Designing a nanobody against a CoA-binding domain-containing protein

Target sequence: MKKGAKVGNLKQKNIAIVGVSHRAEKYGYKIFRDMLSAGYNVKGISVRGGEVLGHTLFKSLKELGIVPDMVITIVPSQVTENIVDECRELGIKEIWMQPGSESAVAIQKAKNHGITVTANACIMIEKGMW

Starting nanobody, numbered sequentially along the chain: QVQLVESGGGSVQAGGSLRLSCAASGNLSGVLFRGWFRQAPGKEREGVAALYIRSGSKYYADSVKGRFTVSLDNAKNTVYLQMNSLKPEDTALYYCAAQVLPTGGSYTDLDVSFYWGQGTQVTVSA

Predicted complex (target, then binder):
């Protein structure tokens, strides 16, 4: 394993956030806003599509047209279970399940697909944005 | 719904210790984390320590690792922050926080709530 390779090189990754909200008081909106402000390369996914903070929201991971390096889920755990299947289909290798977005099923499914999973940790706190 | 009350702040000389308490009341079902944030004069609020309830794992900011310990007393619904080897740079207003996943919710996005205490002052003199 190459020394110096680390999960902490997050600003160099293409990140897709699943569960971005159009409402400013919502968790998914706040995370999207603050990751953009901090200079992360983030694209937002919302089944509604549309636009938030001047950025197009895509309706699915498939619609991105690229394979992100990492997916962050901010959706109910049942939705996360389906997102893991999409990650396998699209060749996405890493998923971060925000607190409350995880389930034992989702985590095990990701591991069975060889997808690196982080759960039970808030990316905003862990990376110093909150 | 959830109320958080901090206590234990005060003034101490560098090298000293303090223990902050955060008592929670109200509906704690669905709590995802309990934690501590601080805000020094002229600086942004920053996360200090957190306890992720479902896993039991803990987070500490680099500036406090090895000096601060977060813990939970379930019987009292109280989270503690043990602060040892205090430095003048630790001077700040300390807030406890809780993140809660309420019942119901959206099929398309995660709907969590944050609750904050009013803060307790910690002052560390040289």
């Amino acid at each position: 394993m190459k020394k110096g390779a680390k999960v902490g090189n997050l600003k160099q990754k293409n990140i897709a956030i699943v569960g971005v909200s159009h409402r400013a008081e919502k968790y998914g909106y706040k995370i999207f806003r603050d990751m953009l402000s901090a200079g992360y390369n983030v694209k937002g996914i919302s089944v509604r599509g549309g636009e938030v903070l001047g950025h197009t929201l895509f309706k699915s991971l498939k619609e991105l047209g690229i394979v992100p390096d990492m997916v962050i889920t901010i959706v109910p755990s049942q939705v996360t279970e389906n997102i893991v299947d999409e990650c396998r289909e699209l060749g996405i290798k890493e998923i971060w399940m925000q607190p409350g977005s995880e389930s034992a099923v989702a985590i095990q499914k990701a591991k069975n697909h060889g997808i690196t999973v982080t759960a039970n940790a808030c990316i905003m706190i862990e990376k110093g944005m909150w | 719904q959830v109320q958080l009350v901090e206590s234990g702040g005060g003034s101490v000389q560098a090298g000293g210790s303090l223990r902050l308490s955060c008592a929670a009341s109200g509906n704690l079902s669905g709590v995802l984390f309990r934690g501590w944030f601080r805000q020094a004069p002229g600086k942004e609020r920053e996360g200090v320590a957190a306890l992720y309830i479902r896993s039991g794992s803990k987070y500490y900011a680099d500036s406090v690792k090895g000096r601060f310990t977060v813990s939970l007393d379930n019987a009292k619904n109280t989270v503690y922050l043990q602060m040892n080897s205090l430095k003048p740079e630790d001077t700040a207003l300390y807030y406890c926080a809780a993140q809660v996943l309420p019942t119901g919710g959206s099929y398309t996005d995660l709907d969590v709530s944050f609750y904050w205490g009013q803060g307790t002052q910690v002052t560390v003199s040289a």

All structures and outcomes here were computed rather than measured.

1. S55N+Y59L+L101H was predicted to compromise binding severely. In the starting binder, Tyr59 had rested against target Ile125 and Glu126 and hydrogen-bonded to the Ile125 backbone. Binder Ser55 had met target Asn120, while Leu101 only grazed target Gly100. The variant could not be placed reliably, so losing the tyrosine was only one plausible cause. The starting sequence remained the working design.

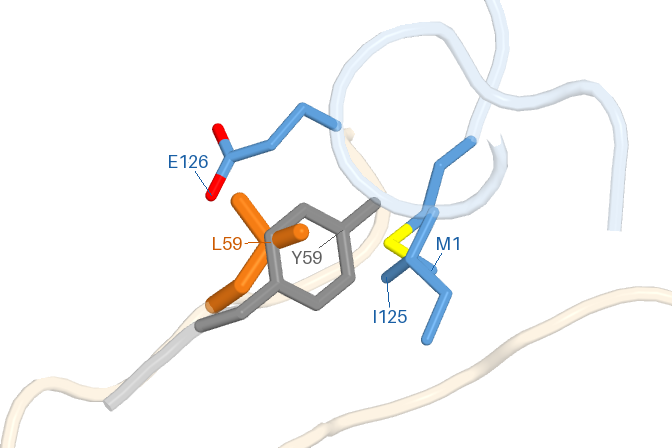
Y59L near target Ile125 and Glu126, with the old side chain gray, the new one orange and target residues blue. The close-ups each come from a single predicted structure, whose polar contacts are dashed; the discussion ignores those that don't recur across predictions.

2. Modelled engagement of the target by the Y52N+Y59A+L110N variant waned sharply. Binder Tyr52 had hydrogen-bonded to target Cys122 and Glu126, and binder Leu110 had nestled among target Tyr27, Ile74, Val75, Gly100 and Ser101. No dependable complex emerged. Removing two rings and making the leucine site polar probably sacrificed too much nonpolar surface.

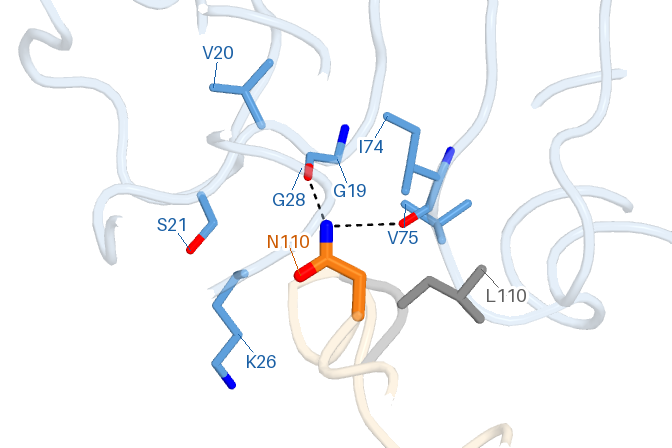
L110N with target residues including Lys26, Ile74 and Val75.

3. As a result of S55R+S57G+F114W, much predicted affinity was lost. In the binder's CDR2, Arg55 still met target Asn120, and position 57 had no lasting contact before or after. In CDR3, Phe114 had lain against target Tyr27 and Trp130, but tryptophan held neither, suggesting that the larger ring fitted poorly.

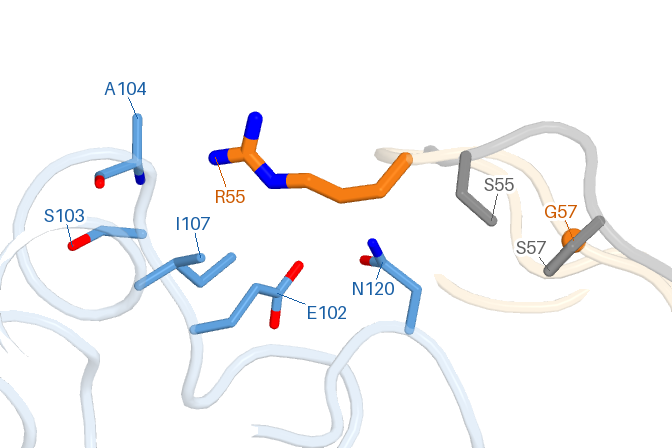
S55R+S57G with target residues including Glu102 and Asn120.

4. The T108S form of the binder was expected to grip the target less tightly. Binder Thr108 had leaned on target Val47, whereas serine only brushed it and nearby Gly19, Val75 and Pro76. Threonine's extra methyl group probably supplied a useful nonpolar contact.

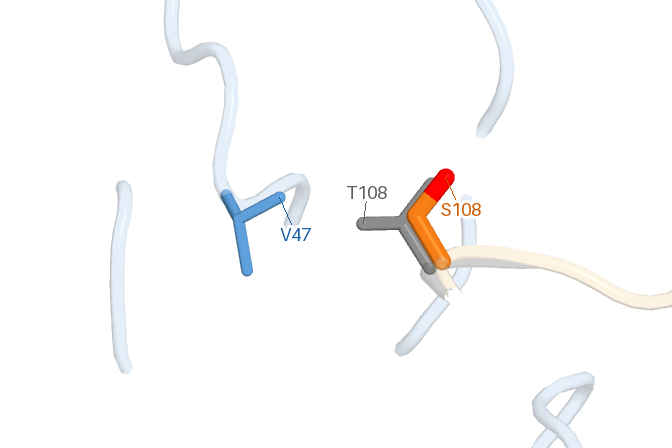
T108S beside target Val47.

5. What S106M+T108I+L110F did was greatly reduce computed binding. Binder Ser106 had skimmed target Pro76, Thr108 had met target Val47, and Leu110 had filled the pocket around target Ile74. Enlarging all three may have crowded CDR3 against the target, although the variant's placement was too uncertain to tell.

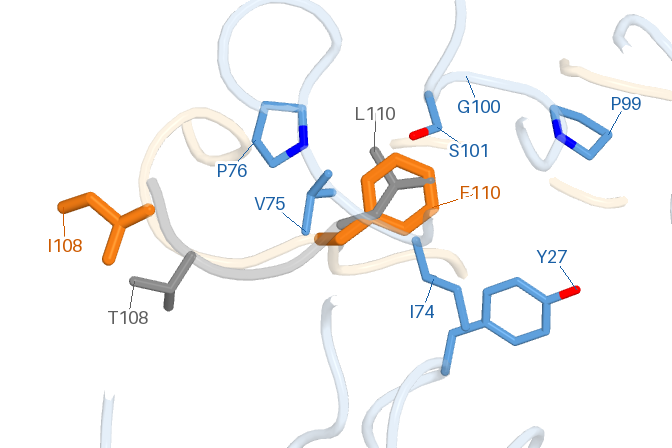
L110F+T108I with target residues including Tyr27, Ile74 and Pro76.

6. In the predictions, Q99F+T108S+D109E appeared to boost binding. Binder position 99 gave up its hydrogen bond and packing with target Tyr27 and set a ring against hydrophobic target Ile125 and Trp130. Binder Asp109 had touched target Gly19, whereas the longer glutamate hydrogen-bonded to target Ser21. Since T108S alone had hurt, the gain probably came from one or both of its companions. All three swaps entered the working design.

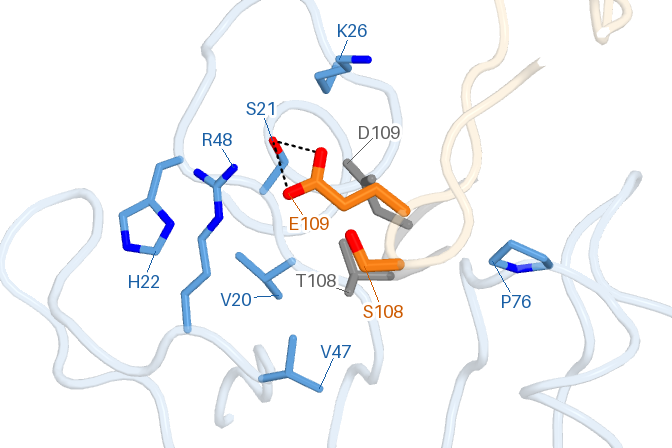
D109E+T108S with target residues including Ser21, Val47 and Pro76.

7. Predicted engagement by the F99V variant waned. Binder Phe99 had reached target Ile125 and Trp130, but valine made no consistent contact, and new contacts from binder Phe33 to target Pro99 and Cys122 did not compensate. Being hydrophobic was apparently insufficient without the reach of the ring, and Phe99 stayed.

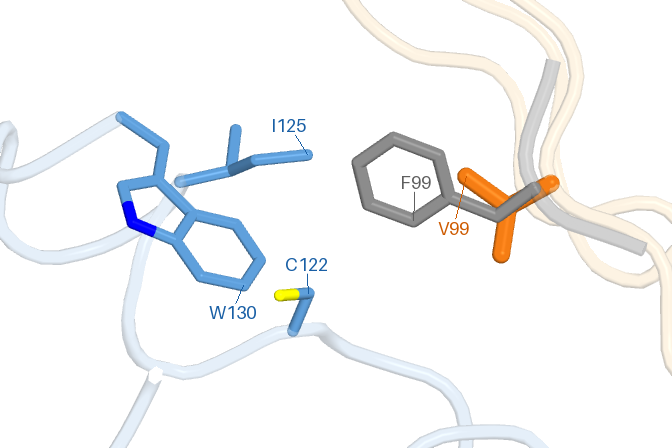
F99V near target Cys122, Ile125 and Trp130.

8. With F33P+Y52R+D111S, a great deal of computed affinity was lost. The swaps removed binder Phe33 from target Ile125, Tyr52 from its hydrogen-bonded seat by target Cys122, and Asp111 from a salt bridge with target Lys26. With no trustworthy model of the new complex, the damage could not be apportioned.

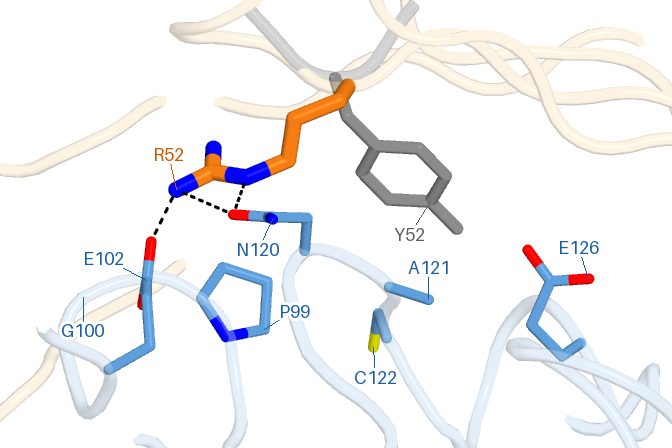
Y52R with target residues including Asn120, Cys122 and Glu126.

9. The L32P+L101T+Y107H form was predicted to grip far less tightly. Binder Leu32 had covered target Pro99 and Gly100, while binder Leu101 and Tyr107 made only glancing contacts. Proline restricts the backbone and may have distorted CDR1, but no reliable bound arrangement was available to support that idea.

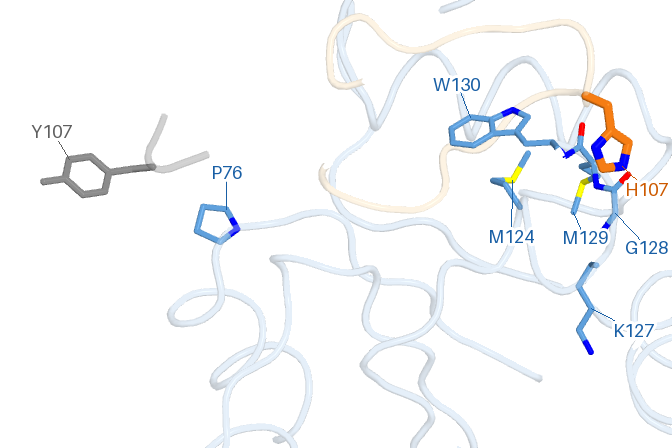
Y107H, with the variant laid onto the earlier design's pose and target residues including Pro76 and Trp130 drawn.

10. What R34Y did was boost modelled binding. Neither arginine nor tyrosine at this CDR1 position held a contact with the target. Its binder neighbour Phe33, however, now lay against target Pro99 and Cys122 as well as Ile125, so the tyrosine may have helped indirectly by positioning the loop. R34Y joined the working design.

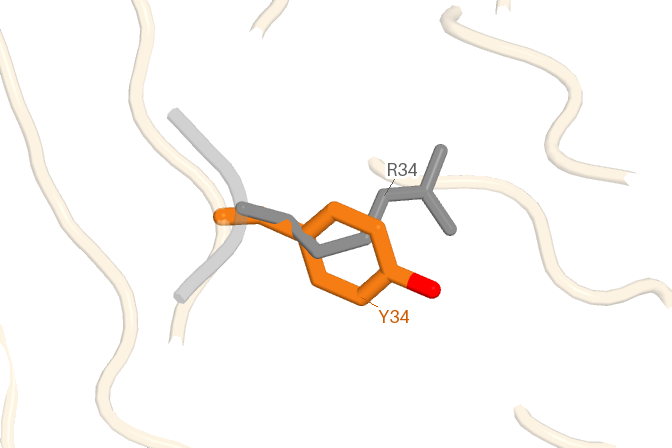
R34Y, with no target residue close enough to be drawn.

11. G105S appeared to be neutral in the calculations. This CDR3 position did not engage the target as either glycine or serine, so a small added side chain presumably had little to gain or disturb. The working design kept Gly105.

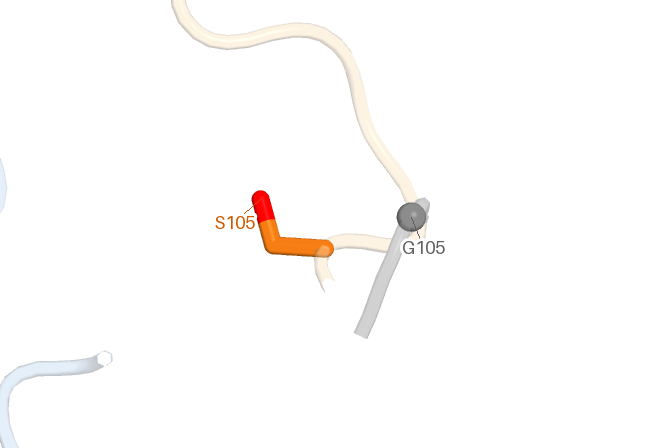
G105S, with no target residue within drawing distance.

12. Computed engagement by the S108A+L110A variant fell steeply. Binder Leu110 had filled its pocket and formed a backbone-to-backbone hydrogen bond with target Ile74, a residue that alanine merely grazed. Binder Phe114 also lost target Tyr27. Position 108 touched the target only lightly before and after, making the emptied pocket the likelier cause.

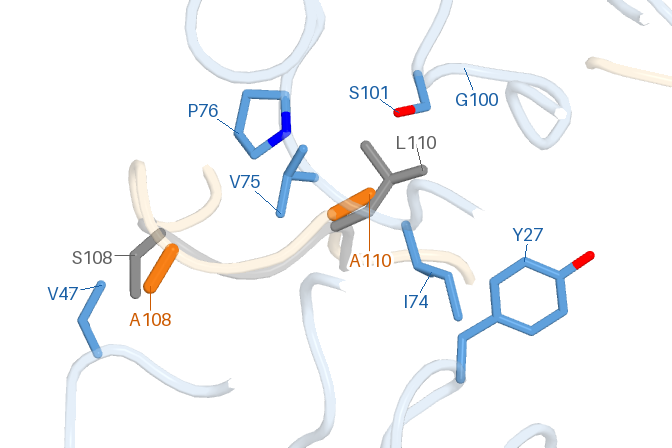
L110A+S108A with target residues including Tyr27, Val47 and Ile74.

13. As a result of P102L+V112A, predicted affinity was gained. Binder position 102 remained without a stable contact, and Ala112 met target Tyr27 as valine had. Elsewhere, binder Arg54, Phe99 and Asp111 gained packing against target Glu102, Tyr27 and Lys26, respectively. Binder Tyr59 lost its hydrogen bond to target Ile125, and Phe114 left target Tyr27 and Lys30. The interface seemed to have resettled, though neither swap could be credited alone. Both were carried forward.

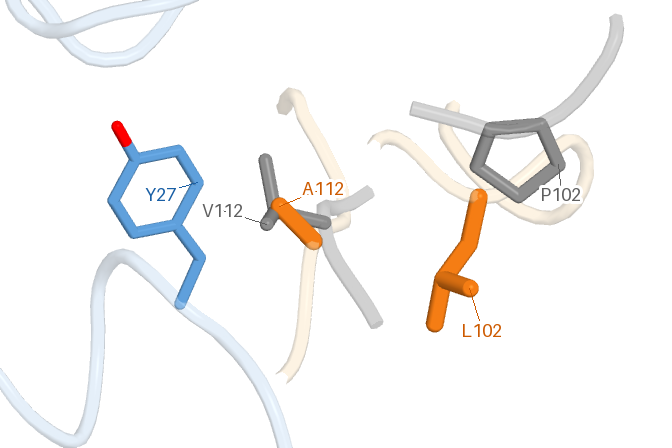
V112A+P102L with target Tyr27.

14. The L110I form was expected to grip the target just as tightly. Isoleucine kept the same pocket contacts and the backbone hydrogen bond with target Ile74, suggesting that size and hydrophobicity mattered more than branching. New contacts from binder Glu109 to target Gly19 and from binder Asp111 to the target's Tyr27 backbone brought no clear advantage, so Leu110 stayed.

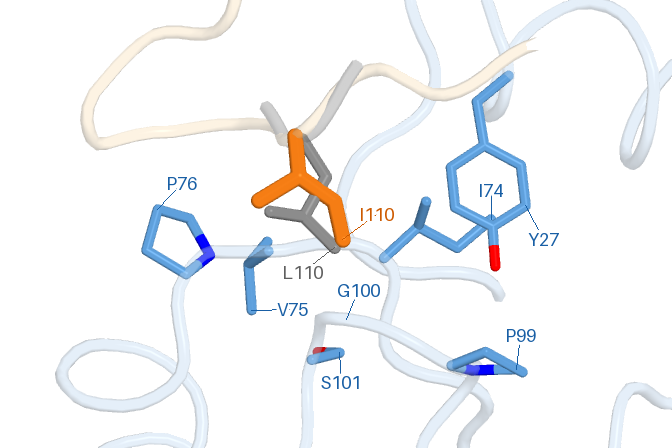
L110I among target residues including Tyr27, Ile74 and Val75.

15. What Y52F+G104Y did was reduce predicted binding. Binder Phe52 still lay along target Asn120, Ala121 and Cys122 and also met Pro99, but the hydrogen bonds to the target's Cys122 backbone and Glu126 were gone. Binder Tyr104 found no partner, and Tyr107 lost target Val79. The missing hydroxyl was the simplest explanation, although this round did not isolate it.

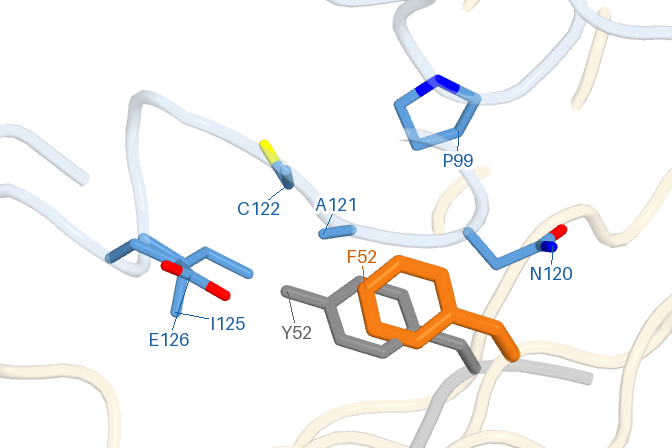
Y52F with target residues including Asn120, Cys122 and Glu126.

16. In the modelling, F114M appeared to compromise binding. Methionine still touched target Trp130, but binder Phe99 no longer did, and binder Arg54 lost its packing against target Glu102. A flat, rigid phenyl ring probably supported the aromatic cluster around target Trp130 better than a flexible chain.

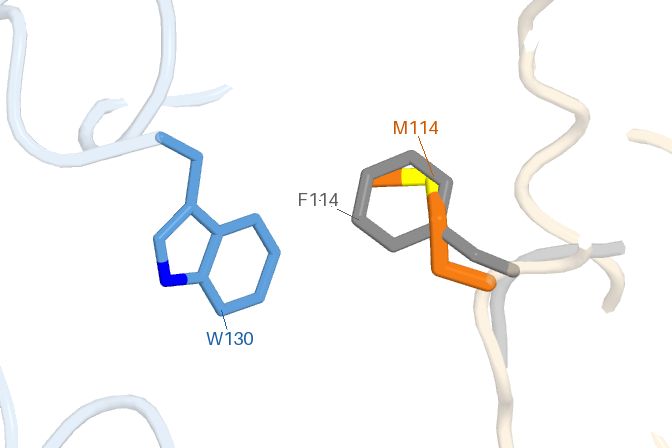
F114M beside target Trp130.

17. Predicted engagement by the F33S+S108G variant waned greatly. Binder Phe33 had spanned target Pro99, Cys122 and Ile125, whereas serine only skimmed Ile125, and binder Gly108 gave up target Val47. Other contacts shifted too: binder Ala50 and Phe114 reached target Ile125, but Phe99 lost target Trp130 and Leu110 lost target Tyr27. Trimming both loops seemingly removed more nonpolar packing than the rearrangement restored.

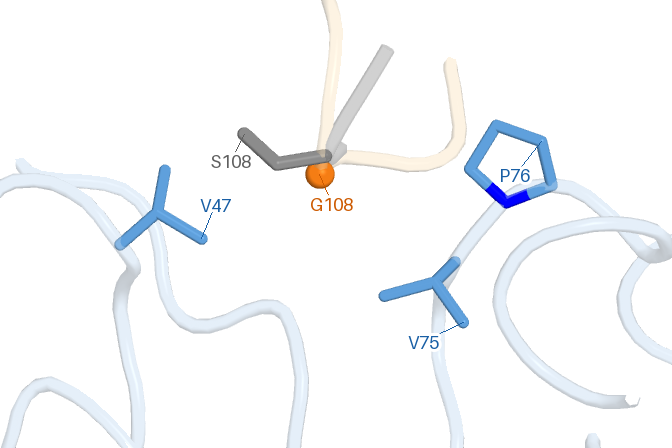
S108G near target Val47, Val75 and Pro76.

18. As a result of Y52W+E109I, much modelled affinity was lost. Binder Trp52 covered the tyrosine's patch without its hydrogen bonds to target Cys122 and Glu126, and the Ile109 side chain could not hydrogen-bond to target Ser21. Packing by binder Arg54, Tyr107 and Ser108 also lapsed. Both swapped sites apparently suited polar partners better than added nonpolar bulk.

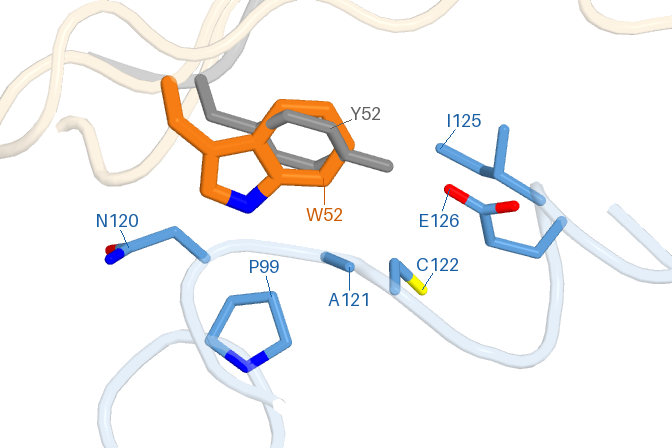
Y52W with target residues including Pro99, Cys122 and Glu126.

The best design was the one from round 13, carrying R34Y+Q99F+P102L+T108S+D109E+V112A. It was predicted to bind far better than the start, with a confidently modelled interface.

Final sequence: QVQLVESGGGSVQAGGSLRLSCAASGNLSGVLFYGWFRQAPGKEREGVAALYIRSGSKYYADSVKGRFTVSLDNAKNTVYLQMNSLKPEDTALYYCAAFVLLTGGSYSELDASFYWGQGTQVTVSA

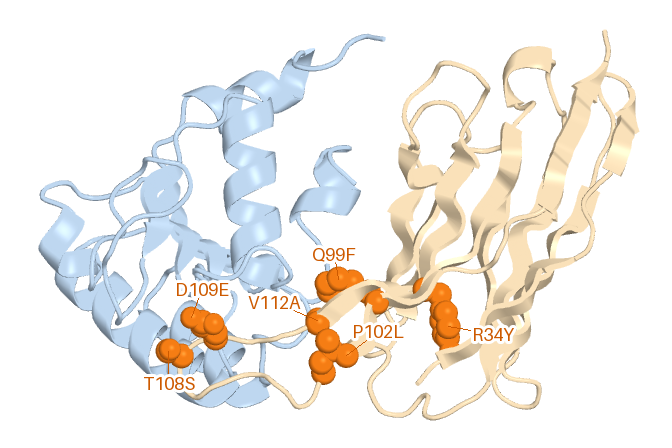
The whole final complex, with the target pale blue, the binder pale orange and side chains that differ from the start as orange spheres.

The predictions favored a binder with leucine or isoleucine at 110, filling the pocket around target Ile74 and hydrogen-bonding to its backbone. They also favored phenylalanines at binder 99 and 114 against target Trp130, and at 33 across target Pro99, Cys122 and Ile125. Binder Tyr34 helped without a direct contact.

Around these nonpolar anchors, the favored polar pairs were binder Tyr52 with target Cys122 and Glu126, binder Glu109 with target Ser21, and salt bridges from binder Arg54 and Asp111 to target Glu102 and Lys26, though none was tested alone. At binder 108, threonine beat serine in the only direct comparison, even though serine was carried along.

The changes to avoid were valine at binder 99 and methionine at 114. On the less certain evidence of combined swaps, the predictions also disfavored a tiny, polar or aromatic residue at 110, tryptophan at 114, proline at 32 or 33, and replacing the binder's Phe33, Tyr52 or Tyr59.